Minibinder mutations against a Bacteroidota CoA pyrophosphatase

The target is a CoA pyrophosphatase from Bacteroidota. Its binding site combines a largely hydrophobic surface of strands and helices with an adjoining serine-bearing loop. The binder is a helical protein of 79 residues.

Target sequence: MQKAKHAGVLILLYPHEQTVFTALMQRNHDGHAHSGQISFPGGKKEPSDASLTHTALRETREEFGIDDSAVQVLGALTELYIPASNFWVLPAVGALPQRPHFNPDHREVAAIIEVPLPYLLNKAIVKTKTITGSSGLTIEAPYYDVEGHVVWGATAMIISEFLYLLQQGM

Starting binder: QHEKRDIPEDAWKLFPPFLMDLVESSDETIKRFVDGLNDLNKKIAKRHAEKYLREVEKEQPRDAEFLIRQAKWIIKLLS

Predicted complex (target, then binder):
Amino acid sequence: MQKAKHAGVLILLYPHEQTVFTALMQRNHDGHAHSGQISFPGGKKEPSDASLTHTALRETREEFGIDDSAVQVLGALTELYIPASNFWVLPAVGALPQRPHFNPDHREVAAIIEVPLPYLLNKAIVKTKTITGSSGLTIEAPYYDVEGHVVWGATAMIISEFLYLLQQGM
Amino acid sequence: QHEKRDIPEDAWKLFPPFLMDLVESSDETIKRFVDGLNDLNKKIAKRHAEKYLREVEKEQPRDAEFLIRQAKWIIKLLS
């Protein structure tokens, strides 16, 4: 049984269209478990990373093809354990002074989904759908409807904590 | 600094799909998840696990006995 691994993801903030945006990514097909899922950019800590925040920045640079040197780190959210992947994930928050030029790594990234923060703050985008598990059990599962994309699970929990802190004057 | 932090209750509203995966996970994975929670978050997670248990008992899905056992064990760990 492997020890839990550590990962960093980045909530990247930047000005665009007279408001603040963040960017999610849709992952390419690499097997059934994670195909097409919507997440923040990020990945596994490597030995050269000085911290999980540095992991988040490096993975964002690699996946989004952006220059992460200008990112101002604002802080981090609560570390979340992800059972499906056996990762502890640190969500870092960083800001750029202007919208970056995205050049995604198409081997890993199917699409970059840019979302204005006012859109995420609109509670009407939290919807439910019925999920049927392998056993036939059905549950009503909440998700964020981000321009027709289903964002749920760990990514949704990270978004919810971020929005909570934003509204508390983080 | 490395202490267990509060995940806000609003974020826990998004927990149910995550819980579905957790119940079907290994005992070691379940323990890791629970061990990462502070007392407040254990109480919140427990309420979700109890709701899950009631749904399994009501619907009696395939493998219901396994799912009930796992949910009860998670509830015990969160107590």

At the start, the binder's N-terminal loop runs past target Thr78, and helix 1 lies across target Pro83, Pro142 and Met157. Helix 2 meets target Tyr81, while helix 3 and the following loop cover target Ser134 to Thr138. All structures here are computed, so every effect on binding is a prediction rather than a measurement. Each mutant is compared with the parent sequence, the best design up to that point.

1. F18N ranks about the same as the parent sequence and is not kept. In helix 1, Phe18 rests against target Leu80, Ile82, Pro83 and Met157, whereas the small, polar Asn18 finds no steady partner. The binder shifts, losing contacts at Ile7, Pro8 and Ala11 and gaining others at Met20 and Phe33, which may partly compensate.

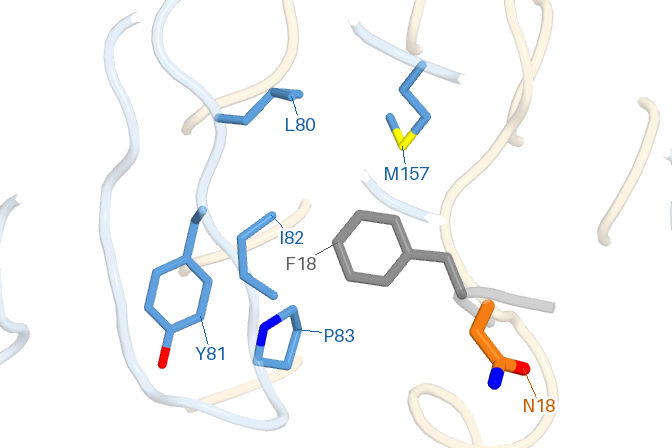
F18N near target Leu80, Ile82, Pro83 and Met157, with the old side chain gray, the new one orange and target residues blue. The close-ups each come from a single predicted structure, whose polar contacts are dashed; the description keeps to bonds found in a majority of the models.

2. R62K leaves predicted affinity essentially unchanged, so Arg62 stays. In the loop after helix 3, lysine loses arginine's hydrogen bond to the target Ser134 backbone but preserves the packing and main-chain hydrogen bond with target Ser135. The bond made by the arginine side chain therefore appears dispensable.

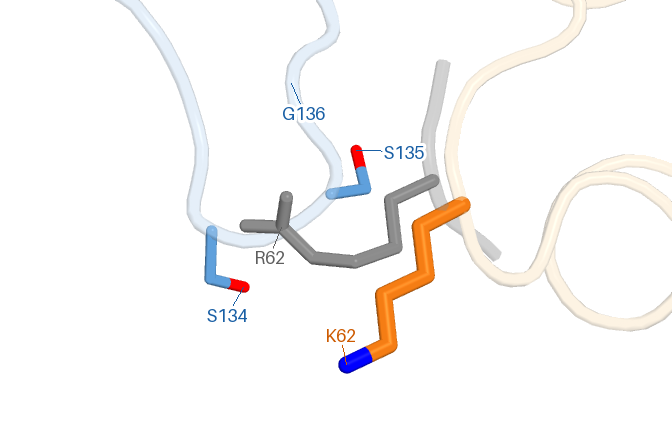
R62K beside target Ser134, Ser135 and Gly136.

3. L14Y is predicted to strengthen binding greatly and enters the parent sequence. Leu14 in helix 1 contacts target Pro142, Tyr144, Ala156 and Met157. Tyr14 retains these, extends to target Val126, Tyr143 and Ser160, and hydrogen-bonds to Tyr144. The larger ring probably fills this hollow more completely, though the contributions of packing and hydrogen bonding cannot be separated.

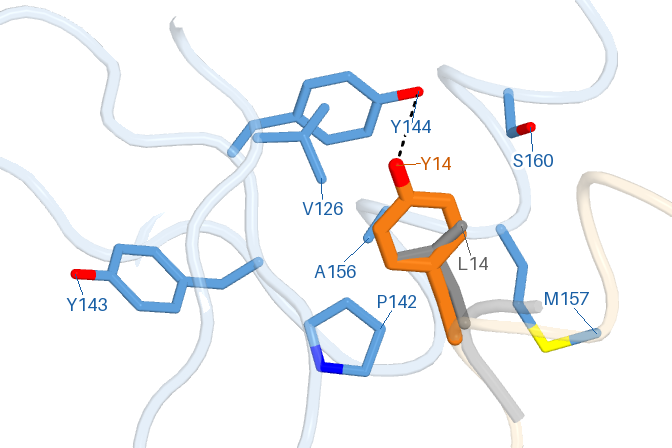
L14Y among target Val126, Pro142, Tyr143, Tyr144, Ala156, Met157 and Ser160.

4. With F33Y, computed binding goes down, and Phe33 is retained. Either ring in this helix 2 position lies against target Tyr81, but the neighbors rearrange. Binder Thr29 loses target Pro83, and binder Arg32 gives up packing with target Ala4 and Tyr81 for Trp88. The added hydroxyl may disturb a close fit, which a new contact between binder Asp21 and target Pro83 does not offset.

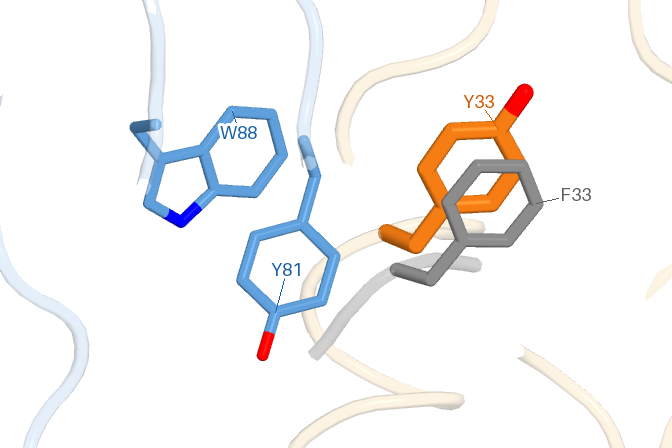
F33Y beside target Tyr81 and Trp88.

5. T29V ranks better and is carried forward. Valine has nearly the shape of threonine and touches the same target residues, Tyr81 and Pro83, from helix 2. A methyl in place of the hydroxyl likely suits these rings better. Elsewhere, binder Arg32 gains a hydrogen bond to target Tyr81, while binder Phe18 loses touch with target Ala154.

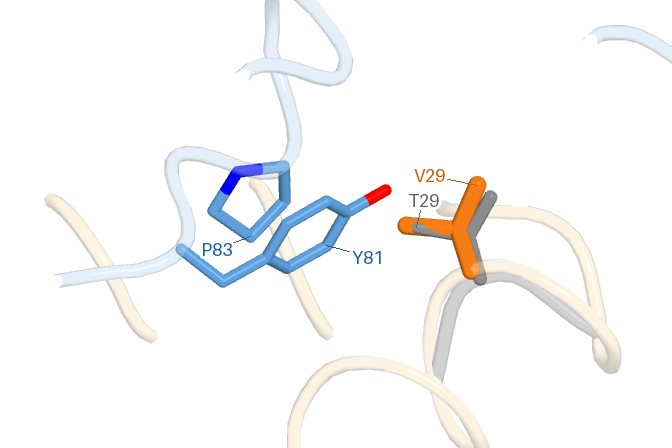
T29V next to target Tyr81 and Pro83.

6. D10E makes no clear difference to computed binding and is set aside. Both acids only graze target Ser160 from helix 1, so the extra length adds little there. Binder Phe18 picks up target Gly153 and Ala154, while binder Arg32 loses its hydrogen bond to target Tyr81.

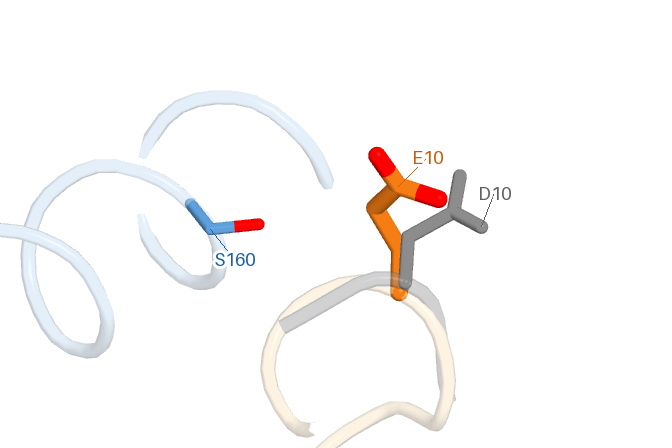
D10E near target Ser160.

7. For S25M, predicted affinity decreases sharply, and the mutation is dropped. Ser25, in the loop between helices 1 and 2, scarcely reaches target Pro83. Methionine settles against target Pro83 and Ala84, and binder Met20 gains target Leu137. These added contacts do not explain the loss; the turn may need a small or polar residue.

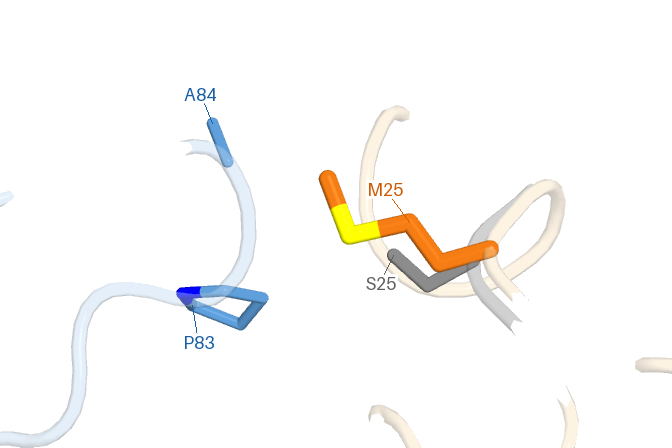
S25M beside target Pro83 and Ala84.

8. D6E ranks level with the parent sequence, which stays as it is. In the parent's N-terminal loop, Asp6 only brushes target Thr78 and Glu161. Glu6 hydrogen-bonds to Thr78 through its backbone, which needs no particular side chain. Binder Ile7 gains target Met157, but binder Arg5 loses its hydrogen bond to the target Ala76 backbone.

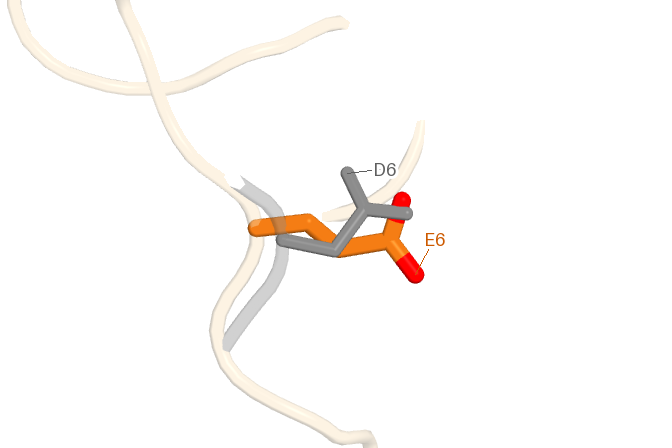
D6E, with no target residue close enough to be drawn.

9. I7N is predicted to weaken binding severely and is rejected. Ile7 sits against target Thr78, whereas Asn7 makes only glancing contact with target Tyr164. Binder Arg5, Pro8 and Ala11 also lose contacts with target Ala76, Glu161 and Ser160, respectively. The hydrophobic isoleucine seems to hold this whole N-terminal stretch in place.

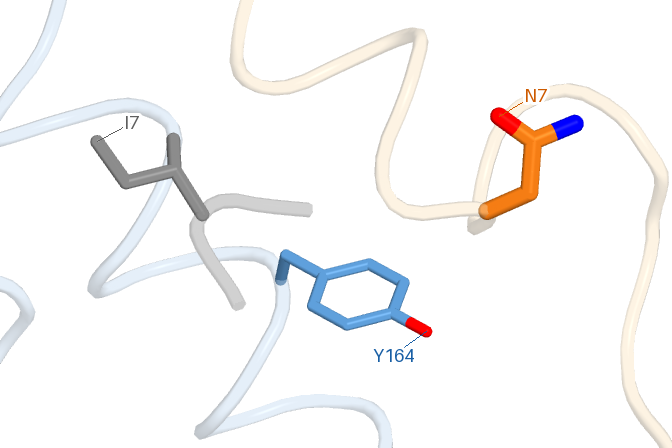
I7N near target Tyr164, with the old binder laid onto the new pose.

10. With F18M, predicted affinity increases substantially, making this mutant the parent sequence. Met18 keeps target Leu80 and Pro83, gives up Tyr81, Ile82 and Met157, and reaches Ala154. Binder Asp21 gains target Ala84, while binder Arg32 loses its hydrogen bond to target Tyr81. Since asparagine only matches phenylalanine here, a flexible hydrophobic chain may fit better than either a rigid ring or a short amide.

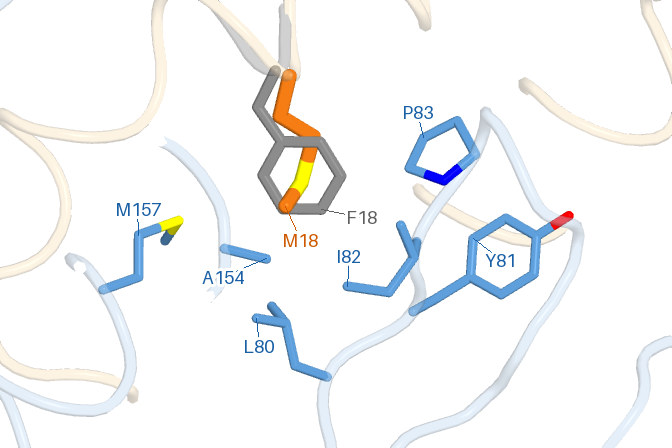
F18M among target Leu80, Tyr81, Ile82, Pro83, Ala154 and Met157.

11. E59Q holds computed binding steady and is not adopted. From helix 3, the amide reproduces the acid's contact with target Leu137 and its hydrogen bonds to the backbone and side chain of target Thr138, suggesting that the charge is unnecessary. Binder Met18 gains target Met157, and binder Arg5 loses its bond to target Ala76.

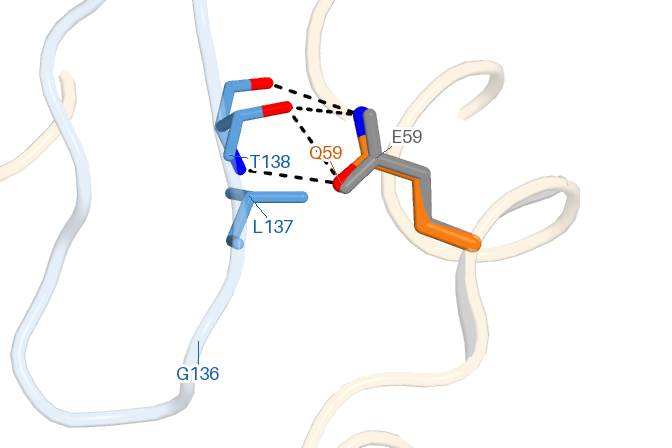
E59Q beside target Gly136, Leu137 and Thr138.

12. L67Q has little effect on the ranking, so Leu67 remains. This helix 4 leucine just skims target Ser135, and glutamine is similarly marginal to target Ser135 and Leu137. Binder Tyr52 now meets target Ile139 and binder Asp63 hydrogen-bonds to target Ser135, without evident benefit.

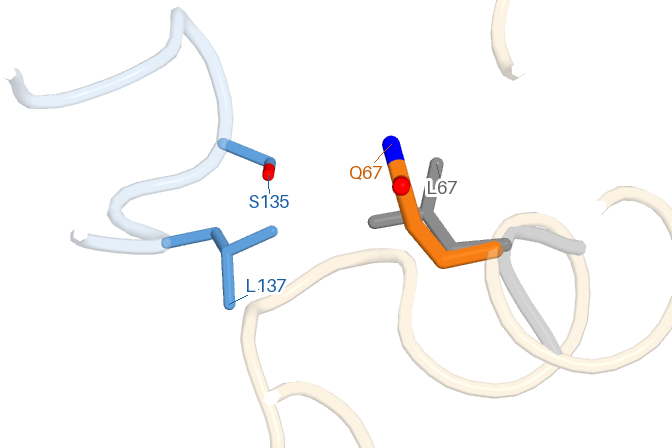
L67Q near target Ser135 and Leu137.

13. K13R is predicted to leave binding much as it is and is not carried forward. Lys13 in helix 1 leans on target Pro142, while arginine only brushes target Val126 and Pro142. Binder Met18 gains target Met157. The lysine contact appears to be minor or easily offset.

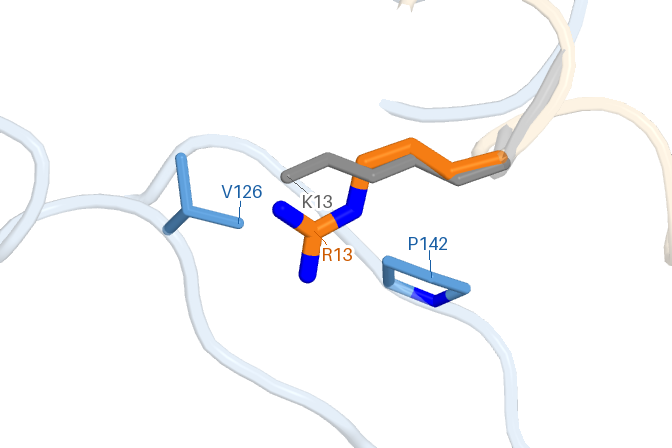
K13R near target Val126 and Pro142.

14. M20V ranks alongside the parent sequence, and Met20 stays. From helix 1, methionine spans target Ile131, Gly133 and Ile139, but the shorter valine hardly reaches Ile139. Binder Arg32 also loses target Trp88. The contacts do not explain why this much lost packing is tolerated.

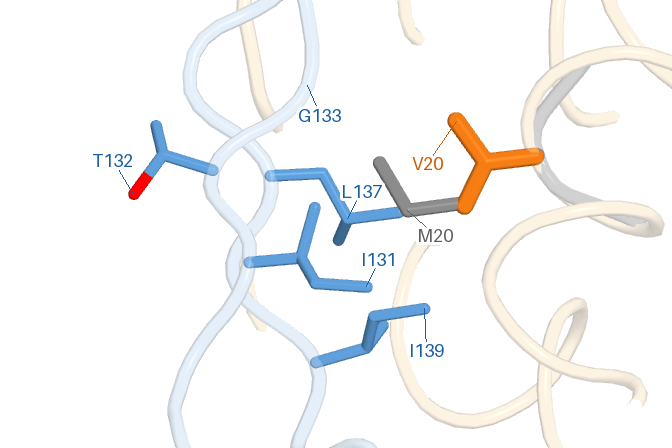
M20V beside target Ile131, Gly133 and Ile139.

15. With L67F, predicted affinity is about the same, and the parent sequence stands. The ring makes fuller contact with target Ser135 than leucine does, but a small polar residue probably offers it little hydrophobic surface. Together with L67Q, this suggests a permissive position at the interface edge.

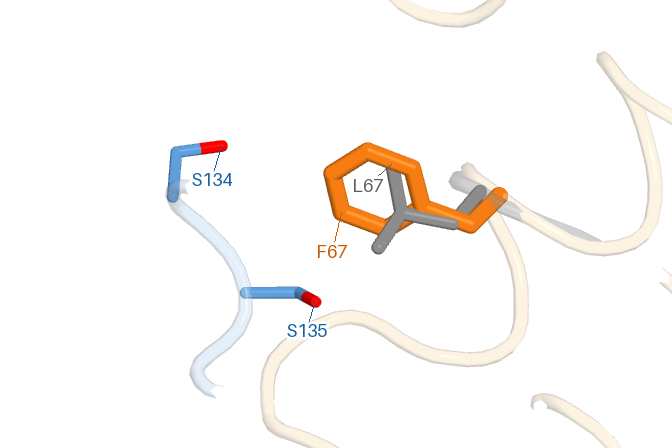
L67F next to target Ser134 and Ser135.

16. A11I ranks worse and is discarded. Ala11 in helix 1 fits against target Met157 and Ser160, with its backbone hydrogen-bonded to Ser160. Isoleucine adds target Glu161 but loses that bond, and binder Pro8 separates from Glu161. The branched side chain may keep the helix from approaching closely.

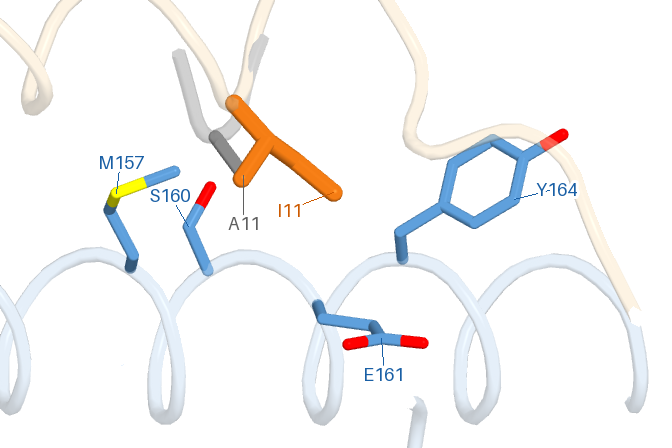
A11I among target Met157, Ser160, Glu161 and Tyr164.

17. K13E produces no appreciable change in computed binding, so Lys13 is retained. Glutamate reduces the contact with target Pro142 to a light touch, and binder Met18 again gains target Met157. With lysine, arginine and glutamate ranking alike, charge seems unimportant here.

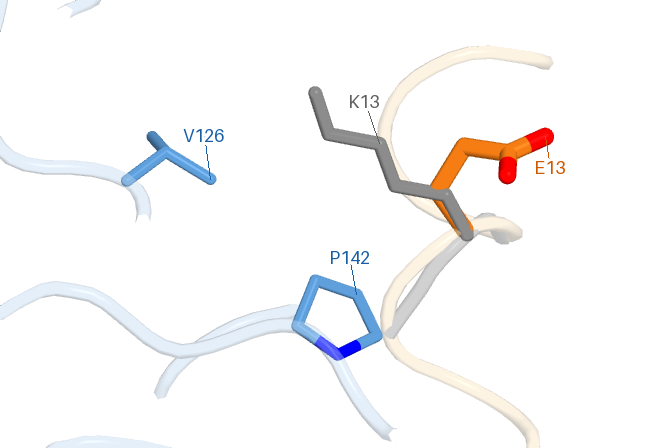
K13E near target Val126 and Pro142.

18. For F33I, computed binding goes down steeply, and the parent sequence is kept. Phe33 lies against target Tyr81, but the mutant cannot be placed reliably on the target, so its contacts are unknown. Given that tyrosine also ranks worse, helix 2 may depend on a flat, wholly nonpolar ring here.

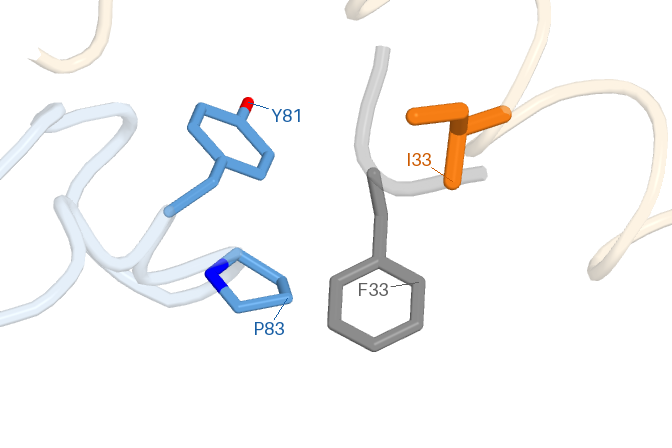
F33I near target Tyr81 and Pro83, with the mutant laid onto the earlier design's pose.

The best design overall is L14Y + F18M + T29V. It ranks far better than the starting binder, and its interface is modeled with confidence.

Final binder: QHEKRDIPEDAWKYFPPMLMDLVESSDEVIKRFVDGLNDLNKKIAKRHAEKYLREVEKEQPRDAEFLIRQAKWIIKLLS

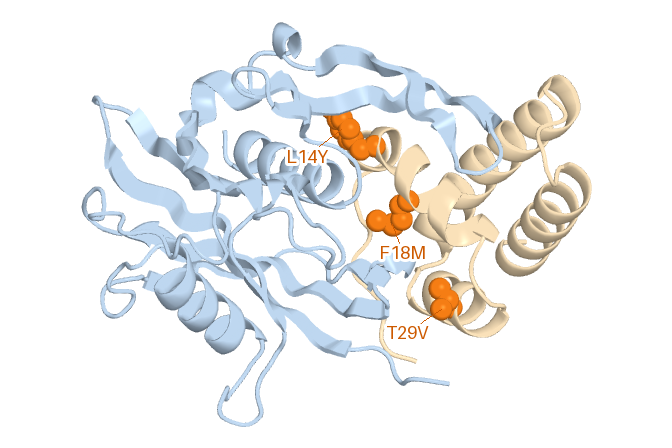
The final complex, with the target pale blue, the binder pale orange and side chains that differ from the start as orange spheres.

Against this target, the predictions favor well-fitted hydrophobic side chains on binder helices 1 and 2. Position 14 prefers tyrosine, which fills the hollow around target Pro142 and Met157 and hydrogen-bonds to target Tyr144. Position 18 prefers flexible methionine beside target Leu80, Pro83 and Ala154. Target Tyr81 is best met by valine at 29 and phenylalanine at 33. Hydrophobic Ile7 appears to anchor the binder's N-terminal loop at target Thr78, and small residues are favored at binder positions 11 and 25.

Binder positions 6, 10, 13, 20, 59, 62 and 67 tolerate the mutations tried, with no predicted gain. The predictions argue against polar asparagine at 7, added bulk at 11 or 25, and either a ring hydroxyl or a branched aliphatic chain at 33. Extra contacts alone are a poor guide to predicted affinity, which seems to depend more on matching each side chain's shape and polarity to its surroundings.